The starting design is a 70-residue minibinder that lays two helices and a tail loop against a largely helical face of glutathione transferase from Drosophila yakuba.

Target sequence: MSSSGIILYGTDLSPCVRTVKLTLKVLNLDYEYKEVDLQAGEHLSEEYLKKNPQHTVPVLDDNGTFIWDLDLAKRAVINQRLFFEASVIYPGLANVVGPFWTTGCTEVAQEKLDSIHRGLKLLETFLHNSSYLVGDSLTLADLLSGPTVSALRAAVDIEPVEYPKVSAWLDRLNQIPFYKAINEEAVQGYVAFLRNKWTKLGA

Starting design: SRKRRKIIEILERLKLHFRLKYLIFMRIFKNAKDGEKLPPPFFFFLSPPFKLVFEVVKSIEKDDDLEDIV

Folding the sequences together gives this model.
């Protein structure tokens, strides 16, 4: 029995299940894994249908509350985008600005800027065929990533000639009234403040 | 209710996201965690994402344009 009371039902053949396993592991949430035999039709059994009437995997049992989602593939991509922001985009920013806040260092090594650009190039690919980070509708992926990406301007230029899809995406988010009101002024101040502090930015 | 379940789900996803960023941040800045305080850059960026999610929650309670956000 897991200390968190979480039971995950699924099969490793499902990318969505693998994404949930990774997420639980990174968050240090213990869980019990129960494999569902799709070839034998276990997902269609009367017992499984009580957990998830749509007979899909995964199903997460959180202390007796069964959580299943009709749009699990979309949620898996959302989770991947959130992991990308947390593991690539945010650390890129933190590595640049952290020394300033902790020790007052105003010099930024070029390799840190190169790392940010590598993250932006990957982000560009995620936006190649979609208006938002996950398809053509606003999701939590956009709301939790947009502030960090917009703040990267404290260290690098994000211009349409180099990052046309990222630039358009940031502009699109700024057309949403509550996003603009909450993020645009705050990030403009953050960027302006840091840009005024750097004595050496790269090279 | 359906609205309450959706709000709880959104808040749990926000909680998981910040736990993930906290774990990754601590790995990166392990030598800077003397006294176990988080550096200012992490705290600065908590506010906008939290406020954005709070607006979504308010929209769900009002059956507004944002209630369909996943």
């Amino acid at each position: 029995m897991s200390s968190s009371g979480i039971i995950l039902y699924g099969t490793d053949l499902s990318p969505c299940v693998r994404t949930v396993k990774l997420t639980l592991k990174v968050l240090n949430l213990d869980y019990e894994y129960k494999e569902v035999d799709l070839q034998a039709g276990e997902h269609l059994s009367e017992e499984y249908l009580k957990k998830n009437p749509q007979h899909t995997v995964p199903v997460l049992d959180d202390n007796g509350t069964f959580i299943w989602d009709l749009d699990l593939a979309k949620r898996a991509v959302i989770n991947q985008r959130l992991f990308f922001e947390a593991s690539v985009i945010y650390p890129g920013l933190a590595n640049v600005v952290g020394p300033f806040w902790t020790t007052g260092c105003t010099e930024v090594a070029q390799e840190k800027l190169d790392s940010i650009h590598r993250g932006l190039k990957l982000l560009e690919t995620f936006l190649h065929n979609s208006s938002y980070l996950v398809g053509d509708s606003l999701t939590l992926a956009d709301l939790l990533s947009g502030p960090t990406v917009s703040a990267l301007r404290a260290a690098v230029d994000i211009e349409p000639v180099e990052y046309p899809k990222v630039s358009a995406w940031l502009d699109r988010l700024n057309q949403i009234p509550f996003y603009k009101a909450i993020n645009e002024e705050a990030v403009q101040g953050y960027v302006a403040f840091l840009r005024n502090k750097w004595t050496k930015l790269g090279a | 209710s359906r609205k309450r379940r959706k709000i709880i789900e959104i808040l749990e996803r926000l909680k998981l996201h910040f736990r993930l960023k906290y774990l990754i941040f601590m790995r990166i800045f392990k030598n800077a965690k003397d006294g176990e305080k988080l550096p200012p850059p992490f705290f600065f960026f908590l506010s906008p994402p939290f406020k954005l999610v709070f607006e979504v929650v308010k929209s769900i309670e009002k059956d507004d344009d944002l209630e369909d956000i996943v």

The first helix runs from target Arg75 and Leu140 past Glu85 to Ala94. The second returns from target Trp101 over Pro147 to Phe178, and the tail settles near target Leu138. Structures and outcomes alike are computed rather than measured, with each effect resting on a prediction of the interface.

## Candidate 1: E9N+E55I+I69Y

Binder Glu9 forms a salt bridge with target Arg75, while Glu55 meets target Phe178 and Ile69 lies along target Leu138, Thr139 and Leu140. Computed binding goes down, and the candidate cannot be placed reliably. Losing the charge pair or crowding the tail could be responsible.

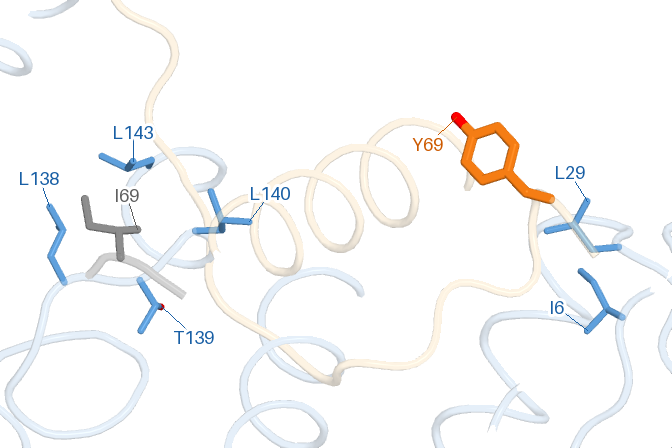
I69Y, overlaid on the earlier pose near target Leu138, Thr139 and Leu140, with the old side chain gray, the new one orange and target residues blue. Throughout, dashed lines are the polar contacts of just the one model drawn; some don't hold up in repeat predictions, and the text doesn't count them.

## Candidate 2: K21T+E55D

Binder Lys21 pairs with target Glu85 and touches Ala86 and Tyr90, while Glu55 rests against target Phe178. Computed binding goes down sharply, leaving no dependable pose. Both replacements are shorter and may fail to reach their partners.

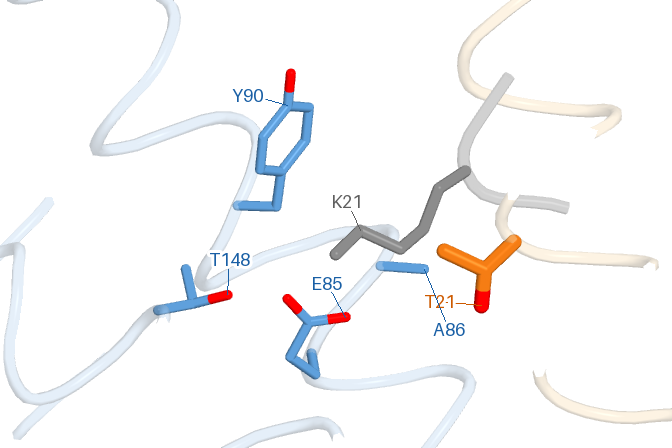
K21T, overlaid on the earlier pose beside target Glu85, Ala86 and Tyr90.

## Candidate 3: L23I+I28Q+K51L

Binder Leu23 has no lasting target contact, Ile28 touches target Pro91, and Lys51 touches target Ile182. Together the changes send computed binding down. The placement is uncertain, though polar glutamine may be a poor partner for the proline ring.

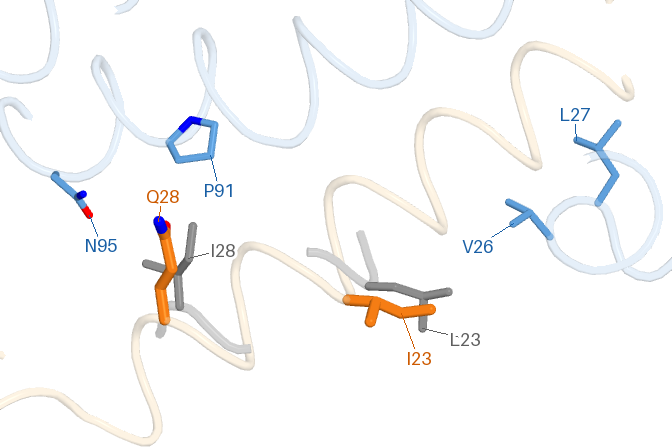
I28Q and L23I, with target Val26, Leu27, Pro91 and Asn95.

## Candidate 4: L52Y+L66Y

Binder Leu52 nestles among target Leu143, Pro147, Phe178, Tyr179 and Ile182, and Leu66 also meets Phe178. Computed binding goes down, with no trustworthy pose. Tyrosine may be too bulky for the enclosed position 52, but neither change is tested alone.

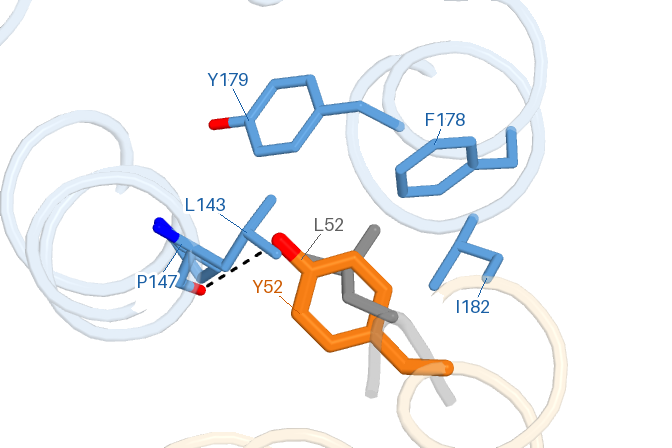
L52Y among target Leu143, Pro147, Phe178, Tyr179 and Ile182.

## Candidate 5: P49L+I69T

Binder Pro49 sits against target Pro147, and Ile69 covers target Leu138 through Leu140. With this pair, computed binding goes down and the docking becomes unclear. Threonine would offer those leucines less nonpolar surface, which is one possible cause.

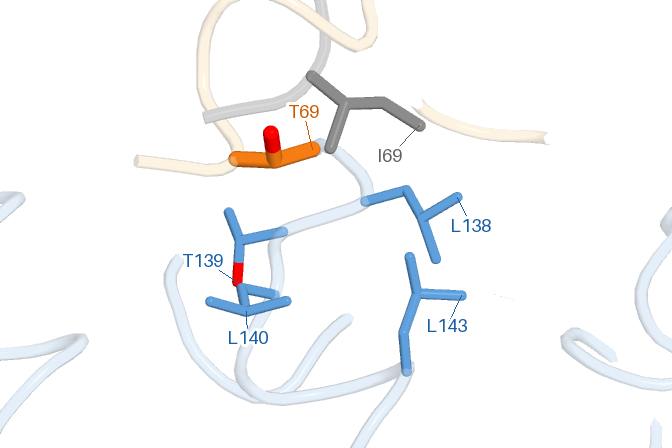
I69T near target Leu138, Thr139 and Leu140.

## Candidate 6: L14I+L66I

Binder Leu14 contacts target Leu144, and Leu66 contacts target Phe178. Computed binding goes down, and no reliable arrangement emerges. Isoleucine is as greasy as leucine but branches nearer the backbone, so shape may matter at one or both sites.

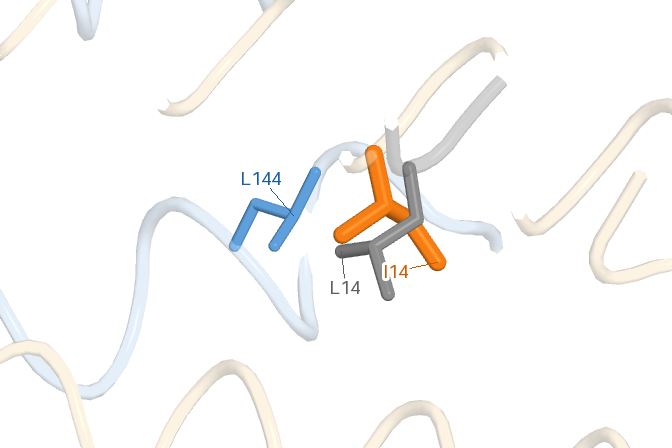
L14I beside target Leu144.

## Candidate 7: L14F

Here only binder Leu14, the neighbor of target Leu144, changes. Computed binding goes down steeply. There is no dependable pose to inspect, but this and the previous candidate suggest a space that suits leucine better than a ring or an earlier branch.

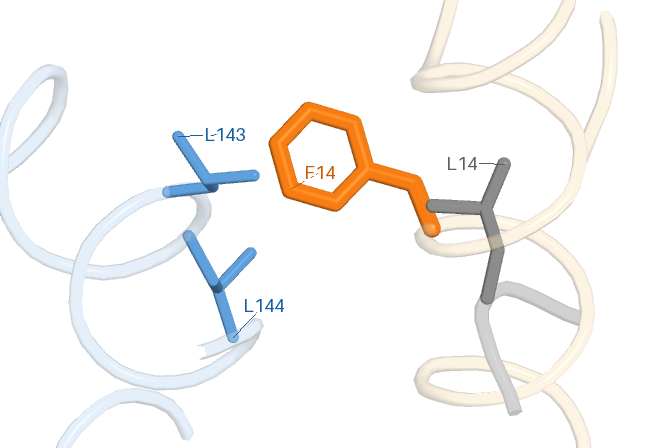
L14F beside target Leu143 and Leu144.

## Candidate 8: H17Y+V53K

Binder His17 hydrogen-bonds to target Glu85 and touches Leu82 and Leu144, while Val53 grazes target Leu140 and Leu144. Computed binding goes down, leaving the pose in doubt and the starting sequence still the working design. Either a larger ring or a charge among these leucines could be the problem.

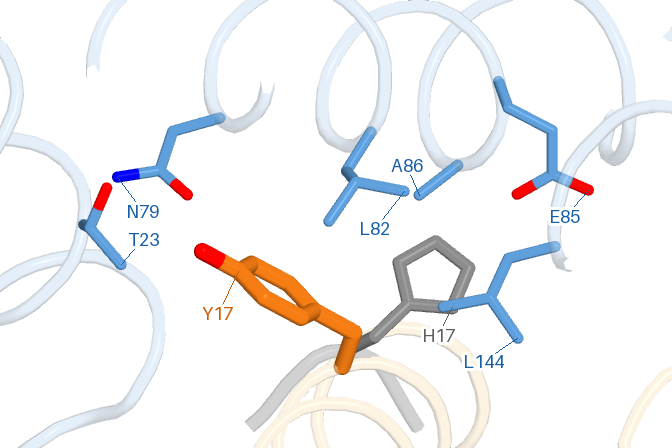
H17Y, overlaid on the earlier pose near target Leu82, Glu85 and Leu144.

## Candidate 9: R13V+P48I+L66Y

Binder Arg13 touches target Leu140 but lies close to the like charge of target Arg75. Pro48 meets target Pro147, and Leu66 meets target Phe178. Computed binding goes up, and this becomes the working design.

Val13 contacts both Arg75 and Leu140 without the repulsion. Ile48 keeps Pro147 and adds target Asn183, while Tyr66 only brushes target Leu138 and Phe178. In the tail, binder Asp68 gains a salt bridge to target Lys74 and Ile69 a backbone hydrogen bond to Leu140, though Val70 loses contacts. Charge relief and a better helix former at 48 are plausible reasons, but the credit cannot be divided.

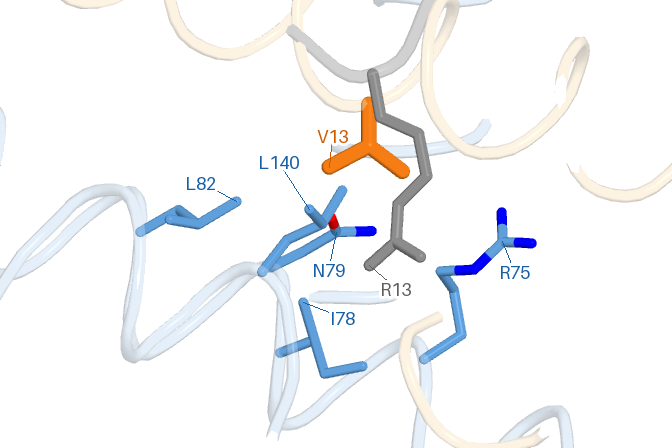
R13V near target Arg75, Ile78 and Leu140.

## Candidate 10: K21H

In the working design, binder Lys21 still bridges to target Glu85 and touches Ala86 and Tyr90. This single change makes computed binding go up, and it is kept.

His21 hydrogen-bonds to Glu85 and lies against it and Tyr90. Binder His17 gives up its own bond to Glu85 and its contact with target Leu82, and binder Leu14 leaves target Leu144. The salt bridge from 21 is evidently dispensable. Histidine may succeed by combining a flat ring with a donor that reaches further than threonine's.

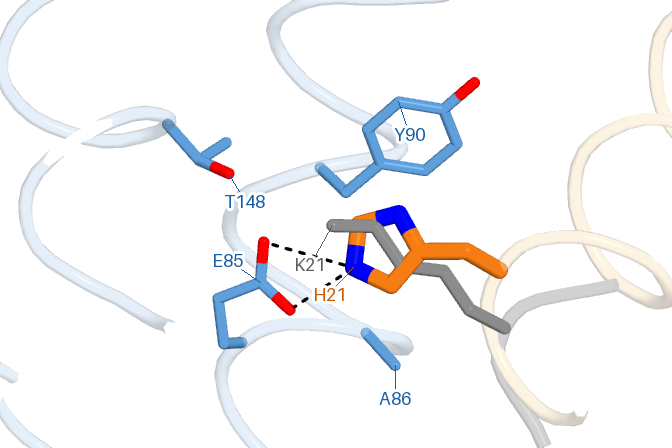
K21H beside target Glu85, Ala86 and Tyr90.

## Candidate 11: I24V+P49K

Binder Ile24 now touches target Tyr90, and Pro49 touches target Leu144. Again computed binding goes up, and both changes are carried forward.

Val24 contacts target Tyr90 and Pro91. Lys49 runs along Leu144, hydrogen-bonds to its backbone and forms a salt bridge with target Glu85. Binder Leu14 regains Leu144, and Ile48 reaches target Ala186. Lysine's long stem and charged tip seem well matched to this spot, although valine may also contribute.

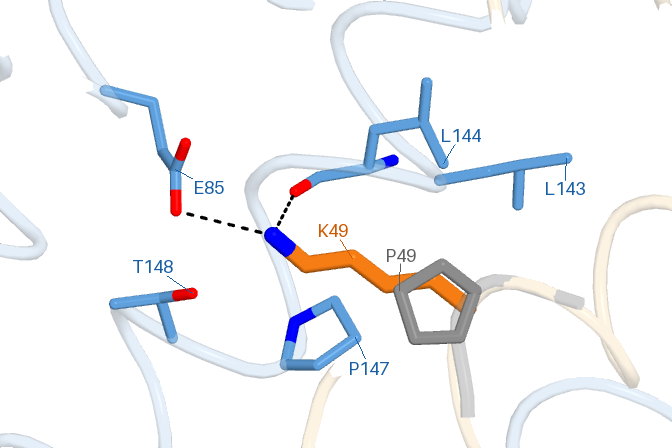
P49K with target Glu85, Leu144 and Pro147.

## Candidate 12: I48H+K49H

Binder Ile48 lies against target Pro147, Asn183 and Ala186, while Lys49 links target Glu85 and Leu144. Computed binding goes down by a wide margin.

His48 trades Ala186 for target Ile182, bonding to its backbone. His49 retains the Leu144 contacts but loses the salt bridge. The new hydrogen bond apparently cannot offset the missing charge pair, the more polar residue at 48, or both.

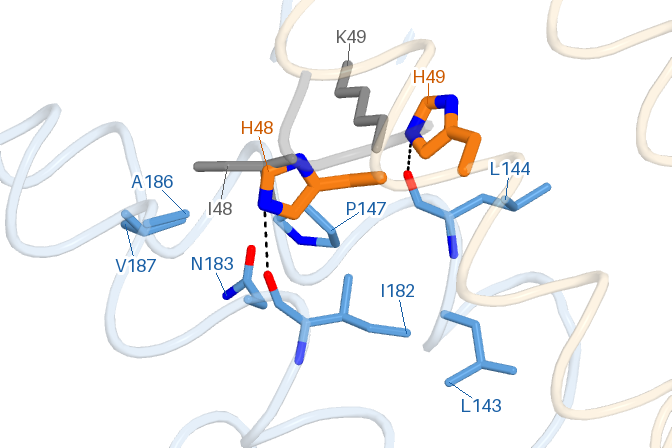
I48H and K49H near target Leu144, Pro147, Ile182 and Asn183.

## Candidate 13: I10V+F44Y+L52E

Binder Ile10 touches target Leu140, and Phe44 covers target Ala186, Val187 and Tyr190. Leu52 occupies the pocket lined by target Pro147, Phe178, Tyr179 and Ile182. Computed binding goes down heavily, with no credible placement. Burying glutamate in that oily pocket is a likely cause, though it is not isolated.

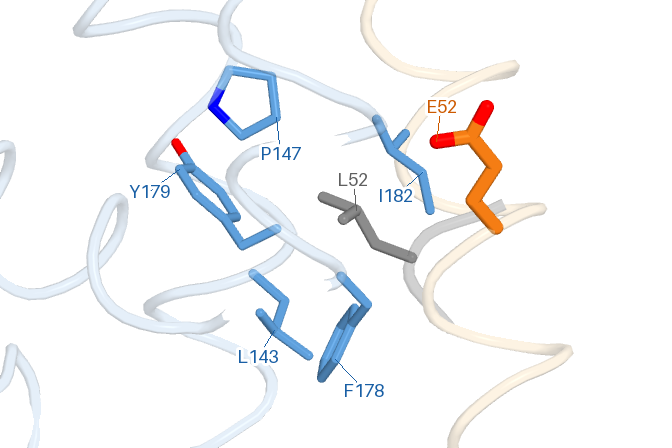
L52E, overlaid on the earlier pose among target Pro147, Phe178, Tyr179 and Ile182.

## Candidate 14: K37A+P41S

Binder Lys37 makes no regular contact with the target, and Pro41 rests on target Trp101. Computed binding holds about level, so the working design stays.

Ala37 likewise finds no partner. Ser41 hydrogen-bonds to target Trp101 and Tyr190, while binder Phe29 loses target Gly98 and Thr102. The gains and losses may simply cancel.

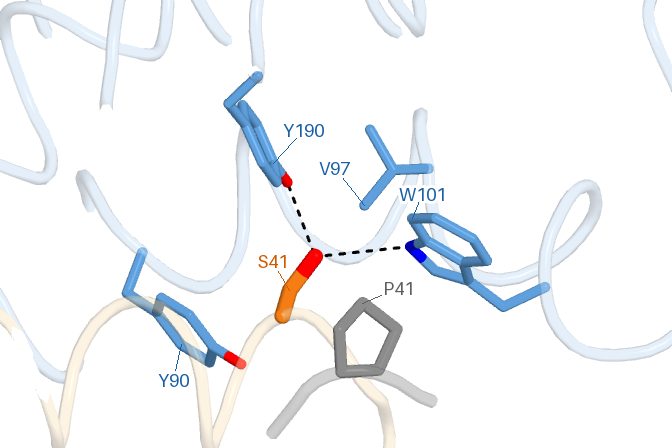
P41S near target Trp101 and Tyr190.

## Candidate 15: F44T+E55F+Y66V

Binder Phe44 spans target Ala186, Val187 and Tyr190, Glu55 meets target Phe178 and Ile182, and Tyr66 skims target Leu138 and Phe178. The combination sends computed binding down.

Thr44 and Val66 have no consistent target contact, and Phe55 keeps only Phe178. Giving up two rings probably removes more buried surface than the new one supplies.

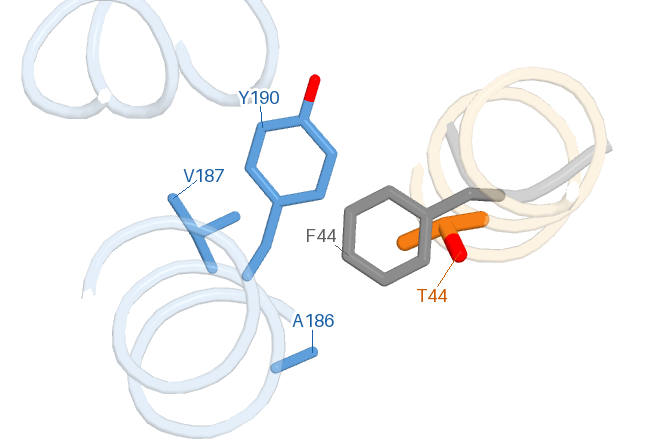
F44T by target Ala186, Val187 and Tyr190.

## Candidate 16: D68N

Binder Asp68 makes a salt bridge and a backbone hydrogen bond with target Lys74, and also bonds to target Ser137. Computed binding is essentially unchanged, and aspartate stays.

Asn68 keeps the backbone bond and still touches Ser137, but loses the other two links. These appear to add little, perhaps because water competes for them.

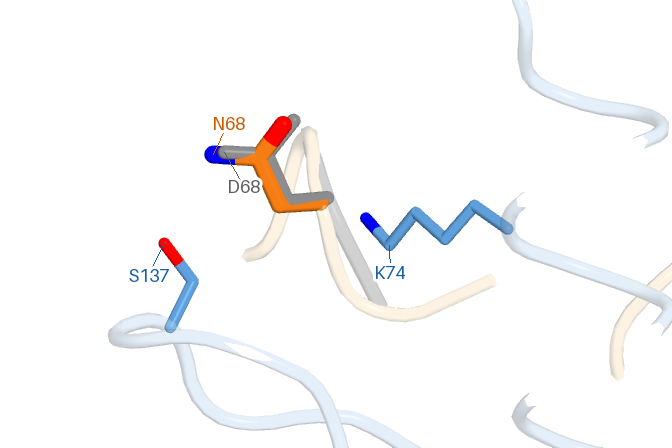
D68N with target Lys74 and Ser137.

## Candidate 17: Y66H+I69Q

Binder Tyr66 lightly contacts target Leu138 and Phe178. Ile69 lies along target Leu138 through Leu140, bonding backbone to backbone with the latter. Computed binding goes down a long way.

Neither replacement holds a contact, and binder Asp68 loses target Ser137. More polar side chains seem to release the tail from its nonpolar patch.

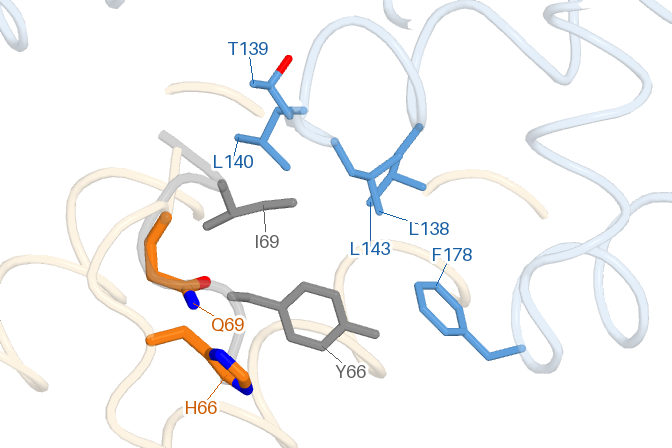
I69Q and Y66H near target Leu138, Thr139, Leu140 and Phe178.

## Candidate 18: P41W+Y66W

Binder Pro41 touches target Trp101, and Tyr66 sits at the edge of target Leu138 and Phe178. Computed binding goes up, and both changes are kept.

Trp41 spreads across target Gly98, Trp101 and Thr102, while Trp66 settles properly against Leu138 and Phe178. Binder Phe29 loses Thr102, and Phe44 loses target Val187. The broad rings probably bury more surface, but their separate shares are unknown.

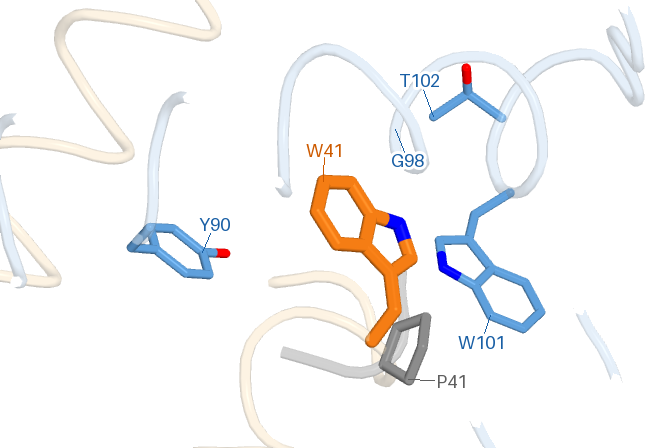
P41W beside target Gly98, Trp101 and Thr102.

## What the predictions favor

Candidate 18 is the best design overall, with a confidently predicted interface and computed binding far above the start. It carries R13V+K21H+I24V+P41W+P48I+P49K+L66W.

Final design: SRKRRKIIEILEVLKLHFRLHYLVFMRIFKNAKDGEKLPPWFFFFLSIKFKLVFEVVKSIEKDDDWEDIV

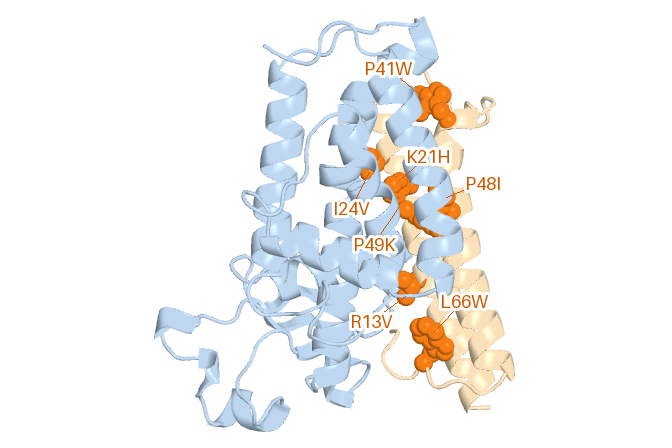
The final complex, with the target pale blue, the binder pale orange and side chains that differ from the start as orange spheres.

The predictions favor broad nonpolar coverage. Binder Leu14 meets target Leu144, Leu52 fills the pocket by target Phe178, and Ile69 holds the tail against target Leu140. Binder Ile48 covers target Pro147, with Phe44 and Phe45 against target Tyr190. Large aromatics appear welcome at binder positions 41 and 66.

The main polar partner is target Glu85, best served here by binder His21 and Lys49. Near target Arg75, the favored design keeps Glu9 and has uncharged valine at 13. Charge at binder position 68 matters little.

The predictions argue against phenylalanine at binder position 14. More tentatively, because these changes come in combinations, they discourage bulk or charge at 52, tyrosine or polar residues at 69, small residues at 44, and losing the lysine at 49.